# Designing a minibinder for ribosomal protein uS8

The target is the bacterial small ribosomal subunit protein uS8.

Target sequence: MAMTDPLGDMLTRIRNGQQAKKDSVLTPASTLRVRVLDVLQREGYIRGYSEEALGAKGQHKGIRIELKYFEGQPAIRHVARVSKPGRRVYSGSKELPIVRNGLGITIVSTPRGVLSDAEAREQNVGGEVLAEVF

Starting minibinder: NPAIQAEMDEVVLDRERVLFRYEILVDYLEGRYKATGGSEAGRREFEKNLAGMEAFVRERLAILARMYAALARLQ

Modelled complex:
Amino acid sequence: MAMTDPLGDMLTRIRNGQQAKKDSVLTPASTLRVRVLDVLQREGYIRGYSEEALGAKGQHKGIRIELKYFEGQPAIRHVARVSKPGRRVYSGSKELPIVRNGLGITIVSTPRGVLSDAEAREQNVGGEVLAEVF
Amino acid sequence: NPAIQAEMDEVVLDRERVLFRYEILVDYLEGRYKATGGSEAGRREFEKNLAGMEAFVRERLAILARMYAALARLQ
């Protein structure tokens, strides 16, 4: 069965894994997922990620995401899709929303790549607001 | 021990991330205050919003300091 929101599915797996205090979670591989994970890693929300084969015979490409904790507390307290298939959300660099408490980030797909809100503002680019994290 | 040093380096980077995000918060709140023309109501809102975030930042920095110290004892 085709996945309606592949990025949303990955973020849900991360959220559930953090709440369950897992060391890692698996997701199917894709370019967009990797680019979002790069932002999460740069910003210190995950320890990293690596390619891992999926399926009984290893026939599918997957990503193992290494989850991060501070004295047992989840590094990601909240993560949510903003722009969804069927309701896309775009923002200019100066209009990017401030994530709850001001200490989180927004992940933005821009012509310059998938960036955090701070990176997008620094480069003076806007784009599709993919997710918010704190 | 290289593995322990790598973990300590990550804690240092996490501290830098917290401080950088705090600067973003302060800049945002100052911008909102400036938009009020420096009103007393704007000042009160600025101080109120900032106090809550200062508590969070202080707690996270304390955790990171404890993690760093614990790792240093393993070296």

All structures and binding outcomes here come from prediction, and none has been measured.

## Helix 1 and the target's Lys68 patch

Swapped into the template (the best design so far, here the starting one), E7M+D14N+I63L is predicted to impair binding severely. In the template, binder Glu7 forms a salt bridge with target Arg47, while binder Asp14 pairs with target Lys68 and rests against Phe70. On helix 2, binder Ile63 lies against target Phe70 and Glu71. The mutant gives up both negative charges, and the model cannot place it reliably. Lost charge pairing is a plausible cause, but the mutations cannot be judged separately.

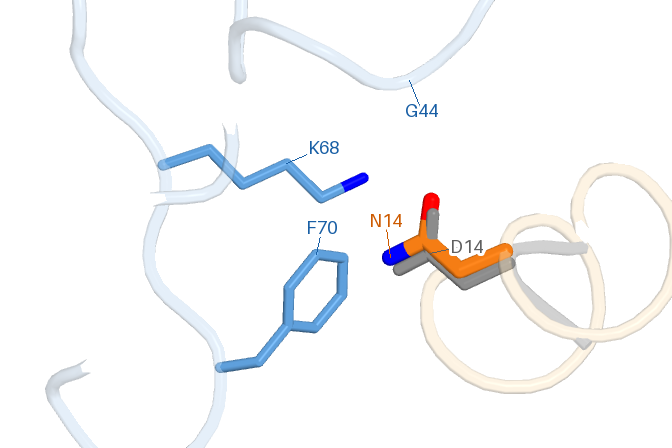
D14N, overlaid on the template's pose near target Gly44, Lys68 and Phe70, with the old side chain gray, the new one orange and target residues blue. Throughout, dashed lines are the polar contacts of just the one model drawn; the text follows the consensus of the predictions, so the two can differ.

D14S alone is likely to be very detrimental to binding, and it leaves the binder's position uncertain. Serine can make hydrogen bonds, but it is short and neutral. We can infer that the site beside target Lys68 favors a carboxylate, which also fits the mutant carrying Asn14.

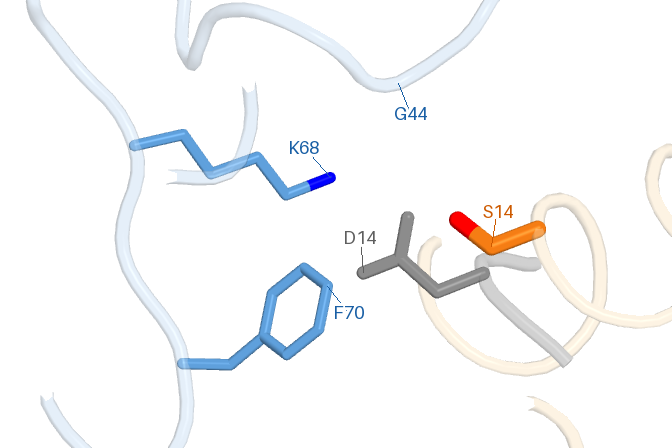
D14S beside target Gly44, Lys68 and Phe70.

With R17T in place, the binder is predicted to fall far short of the template. Binder Arg17 donates a hydrogen bond to the backbone of target Arg42 and lies along Glu43 and Gly44. Threonine removes an apparent repulsion from target Lys68, yet no dependable complex emerges. Arginine's reach to the backbone seems to outweigh the cost of a nearby like charge.

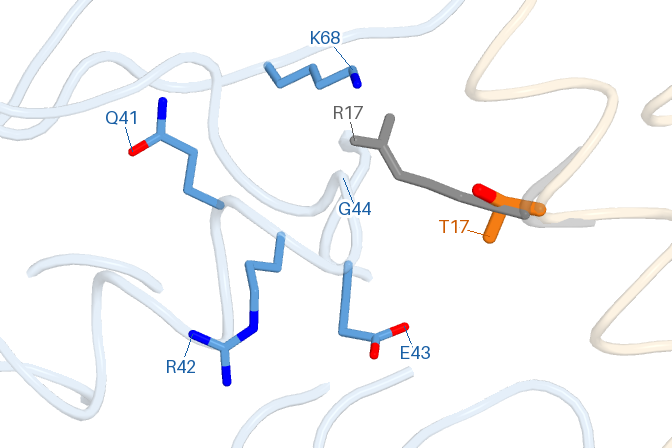
R17T, overlaid on the template's pose, with target residues Gln41 to Gly44 and Lys68.

## Helix 2 against the target's Leu103 and Phe70

With E7D+M53V+F56Y in place, the target is expected to be engaged far worse than by the template. Aspartate keeps the charge of binder Glu7 but has less reach toward target Arg47. Valine is shorter and more branched than binder Met53, which contacts target Asn101 and Leu103. Tyrosine adds a hydroxyl to binder Phe56, which sits against target Arg77 and Leu103. Each change looks conservative, but together they leave no convincing binding mode.

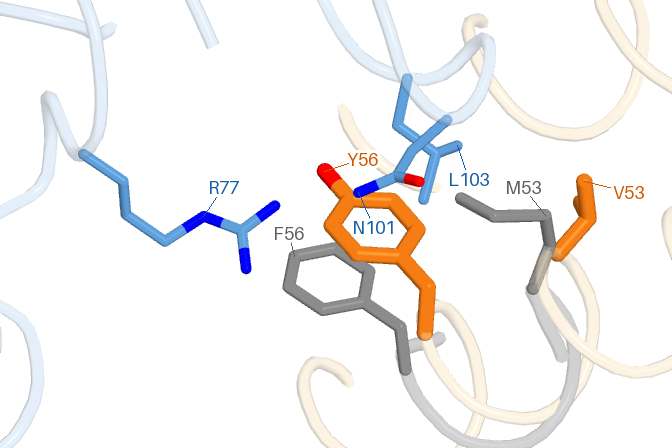
F56Y and M53V, overlaid on the template's pose near target Arg77, Asn101 and Leu103.

Introduced into the template, G38Y+F56Y+I63K sharply weakens predicted binding. Binder Gly38 is a loop residue with no consistent target contact, though replacing a glycine can strain a turn. Lysine at 63 puts a charge where isoleucine met target Phe70 and Glu71, and the hydroxyl at 56 appears again. The mutant's placement is too uncertain to show which matters.

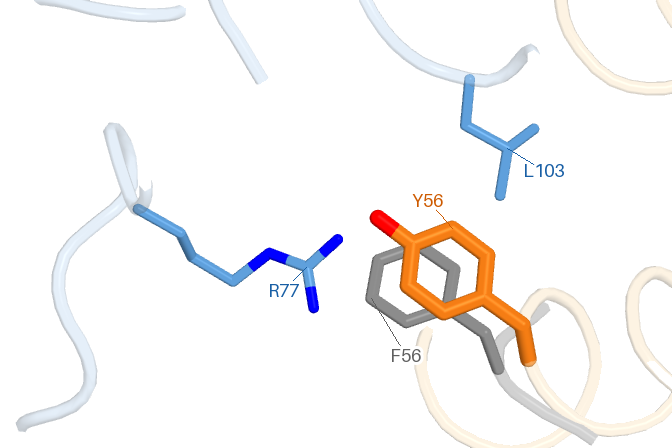
F56Y, overlaid on the template's pose beside target Arg77 and Leu103.

M53L is likely to be highly unfavorable relative to the template. Leucine is hydrophobic and close to methionine in size, yet the model no longer settles on a complex. The fit against target Asn101 and Leu103 may depend on a flexible, unbranched chain, an interpretation consistent with the earlier Val53 mutant.

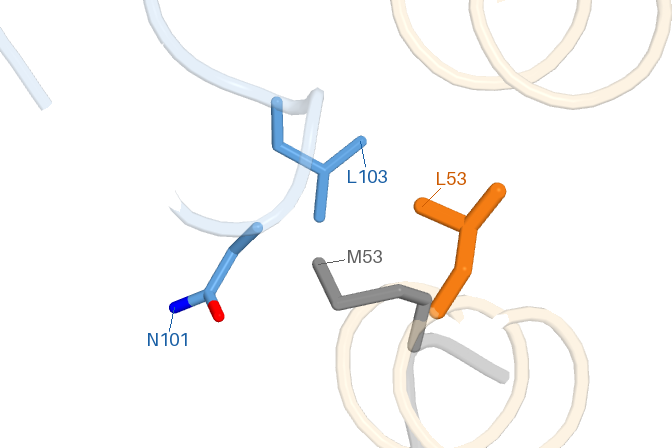
M53L, overlaid on the template's pose beside target Asn101 and Leu103.

## Along the length of helix 1

Carrying E10R+R17K+I24W, the binder is computed to underperform the template by a wide margin. Binder Glu10 forms a salt bridge with target Lys68, so arginine there would turn attraction into repulsion. Lysine at 17 keeps the charge but lacks arginine's flat, hydrogen-bonding guanidinium group. Tryptophan adds bulk where binder Ile24 only grazes target Ala118. With no trustworthy complex to inspect, all of these remain suspects.

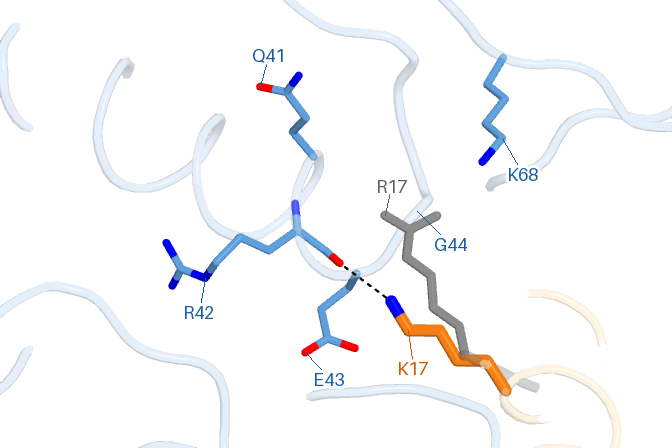
R17K with target residues Gln41 to Gly44 and Lys68.

With Y28H+M53K+I63V in place, predicted engagement of the target is much poorer than the template's. Binder Tyr28 covers target Ile98, and histidine offers a smaller, more polar ring. Lysine at 53 brings a charge toward target Leu103, while valine at 63 offers less surface to Phe70. Weaker nonpolar packing could explain why the binder finds no clear position.

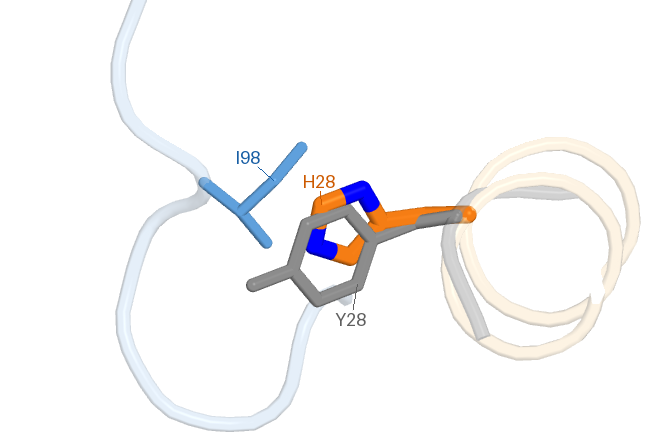
Y28H, overlaid on the template's pose next to target Ile98.

Swapped into the template, Y22M causes a large drop in predicted binding. Binder Tyr22 merely brushes target Leu103, so its target contacts do not explain why the complex becomes uncertain. The ring may help hold the binder's own helices in register.

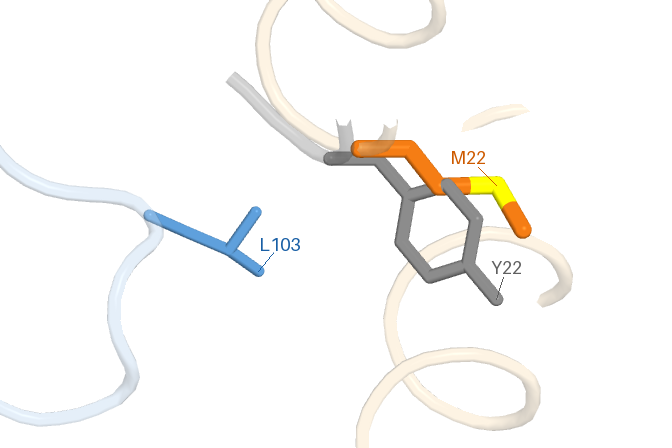
Y22M, overlaid on the template's pose near target Leu103.

D27N is likely to be beneficial for binding, and this mutant becomes the template. Neither aspartate nor asparagine at binder position 27 makes a lasting target contact, so any effect is presumably indirect, perhaps through removal of a charge. The modelled interface does shift nearby. Binder Arg21 keeps its salt bridge with target Glu43 and now also pairs with Asp117 and hydrogen bonds to the backbone of Gly102 and Gly104.

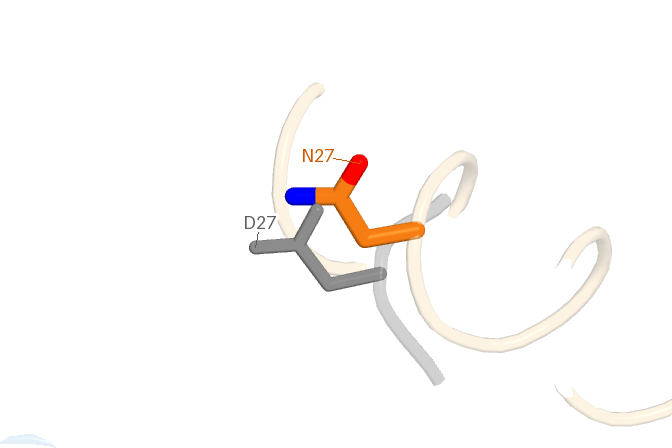
D27N, with no target residue close enough to be drawn.

## Around the target's loop from Ile98 to Gly104

With R21H+I24R+R32Q in place, the binder is expected to perform far below the new template. Histidine is shorter than arginine and mostly neutral, so it is unlikely to sustain the network around binder position 21. Arginine at 24 puts a long, charged chain where isoleucine sat against target Gly102. Binder Arg32 has only a glancing contact with target Asn101. The mutant cannot be placed with confidence, and the loss of Arg21 is a plausible but unisolated cause.

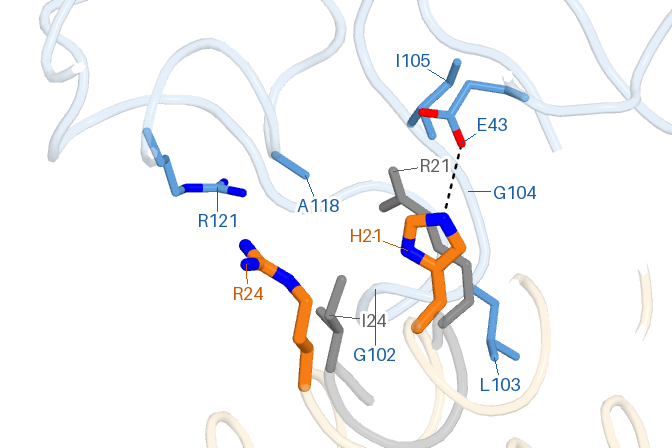
R21H and I24R near target Glu43, Gly102 to Ile105, Ala118 and Arg121.

With D14S+L25F+I63H in place, the target is predicted to be held far less well, and no reliable arrangement is found. Phenylalanine enlarges binder Leu25, which contacts target Asn101 and Leu103, and histidine brings polarity toward target Phe70. Because D14S was very damaging on its own in the earlier template, this mutant says little about the other two mutations.

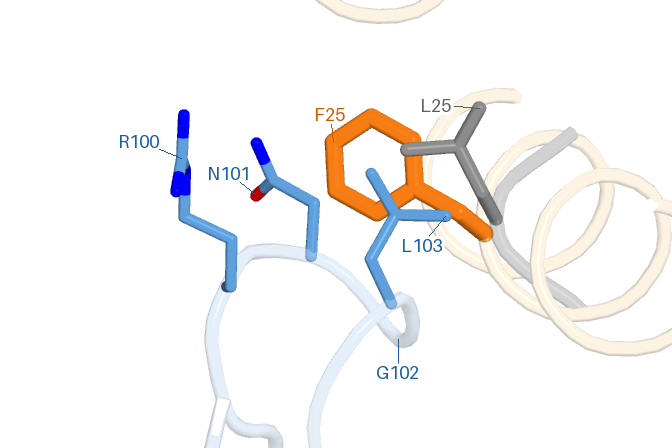
L25F, overlaid on the template's pose beside target residues Arg100 to Leu103.

Added to the template, R21K+Y28F+F56L lowers predicted binding. Binder Lys21 keeps the salt bridge with target Glu43 but loses Asp117, and it hydrogen bonds to the backbone of Leu103 in place of Gly102 and Gly104. Binder Phe28 retains target Ile98 and trades Asn101 for Arg121. Binder Leu56 leaves target Arg77 and lies against Arg100, Asn101 and Leu103.

Other contacts rearrange too: binder Phe20 loses target Ala118, and binder Ile24 loses target Gly102. Lysine's single amino group may be unable to link as many partners as a guanidinium, although the ring changes could also contribute.

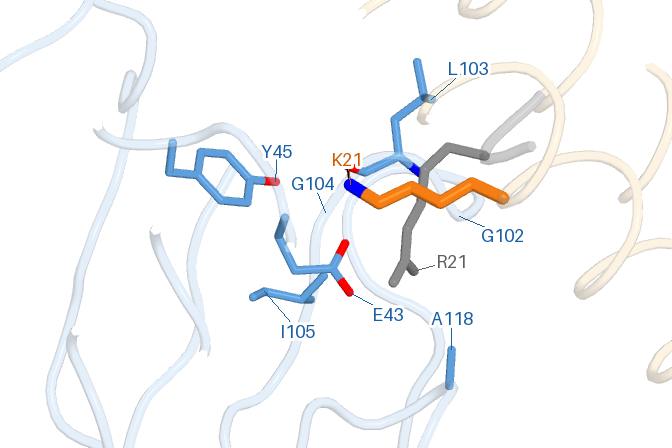
R21K with target Glu43, Tyr45, Gly102 to Ile105 and Ala118.

F56Y, now on its own, is likely to be strongly detrimental to binding. Tyrosine still contacts target Arg77 and Leu103, but binder Leu25 loses target Leu103 and binder Leu29 loses target Asn101. The added hydroxyl may disturb how the binder seats against this loop. That could also have contributed in both earlier mutants containing Tyr56.

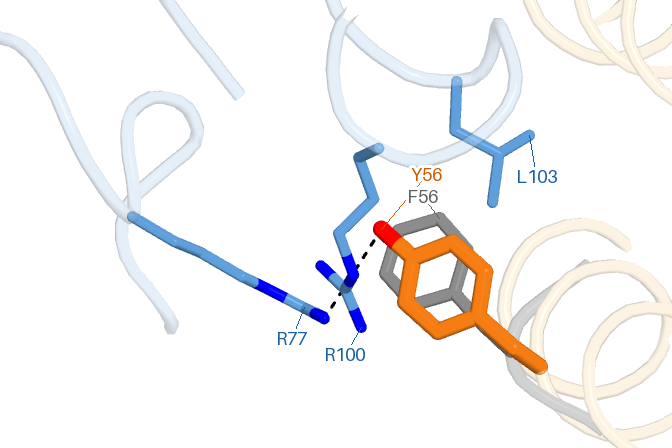
F56Y beside target Arg77, Arg100 and Leu103.

With L25A+G52E+A70R in place, the binder is predicted to outperform the template by a wide margin, and all three mutations are carried forward. Binder Ala25 contacts target Gly102 and Leu103, whereas leucine contacted Asn101 and Leu103. Binder Arg17 gains a hydrogen bond to the backbone of target Gln41, and binder Phe56 reaches target Phe134, although binder Met67 loses target Phe70.

A small side chain at 25 may let the helix settle closer to the loop. Binder positions 52 and 70 make no persistent target contact before or after, but replacing glycine with glutamate could stabilize helix 2. The predicted gain belongs to the combination.

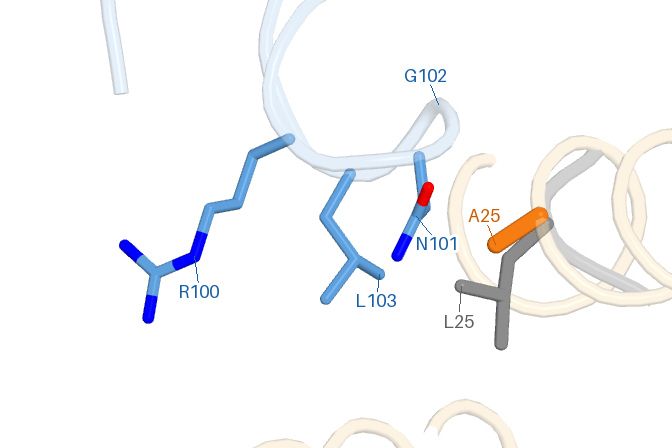
L25A beside target residues Arg100 to Leu103.

## The target's backbone from Gln41 to Gly44

With R17H in place, the target is expected to be engaged worse than by this template. Binder Arg17 hydrogen bonds to the backbone of target Gln41 and Arg42, whereas histidine contacts only Glu43, bonding to its backbone and side chain. Binder Arg21 gains a salt bridge with target Glu43, and binder Glu10 takes over target Arg47 from binder Glu7. These new contacts evidently do not compensate. Together with the threonine and lysine mutants, this suggests that the site favors both arginine's length and its broad hydrogen-bonding head.

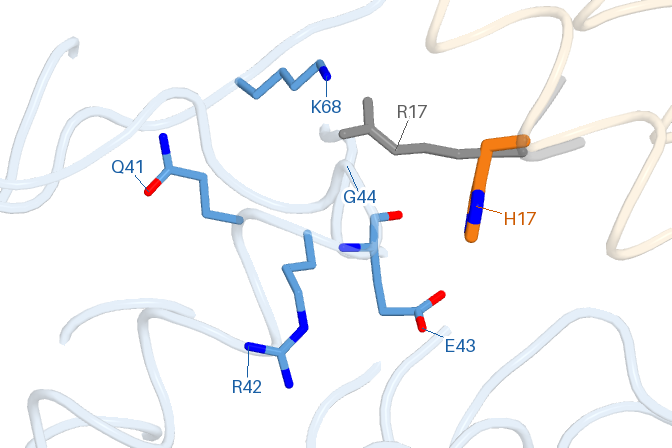
R17H with target residues Gln41 to Gly44 and Lys68.

## The whole interface

The best design overall is the starting binder with L25A+D27N+G52E+A70R. It is predicted to bind far better than the start, with a confidently modelled interface.

Final sequence: NPAIQAEMDEVVLDRERVLFRYEIAVNYLEGRYKATGGSEAGRREFEKNLAEMEAFVRERLAILARMYARLARLQ

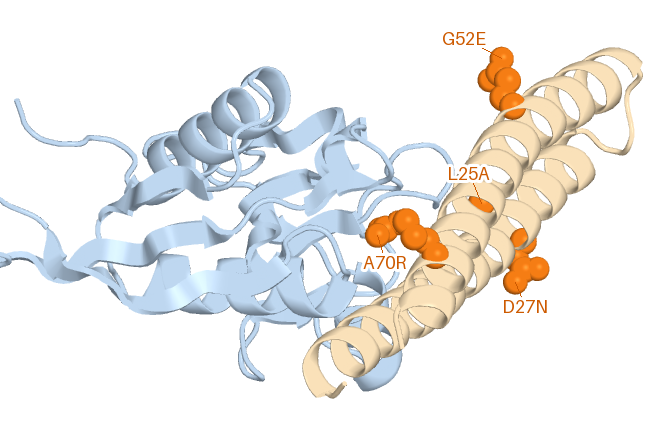
The final complex, with the target pale blue, the binder pale orange and the side chains changed by L25A+D27N+G52E+A70R as orange spheres.

The predictions favor acidic binder residues at 7, 10 and 14, facing target Arg47 and Lys68, with the clearest evidence for Asp14. They favor arginine at 17 for the backbone of target Gln41 and Arg42. Arginine at 21, tested only in combinations, links target Asp117 with the backbone of Gly102 and Gly104.

Around target Leu103, the preferred binder has flexible Met53, nonpolar aromatic Phe56 and, in the company of Glu52 and Arg70, small Ala25. Binder Tyr28 covers target Ile98, binder Ile63 and Leu64 meet target Phe70, and binder Arg66 pairs with target Glu71. Away from the main contacts, the predictions favor keeping Tyr22 and using asparagine at 27.

They argue against removing the charge at 14, shortening Arg17, branching the side chain at 53 or adding a hydroxyl at 56. On this surface, even a conservative substitution can carry a large predicted cost.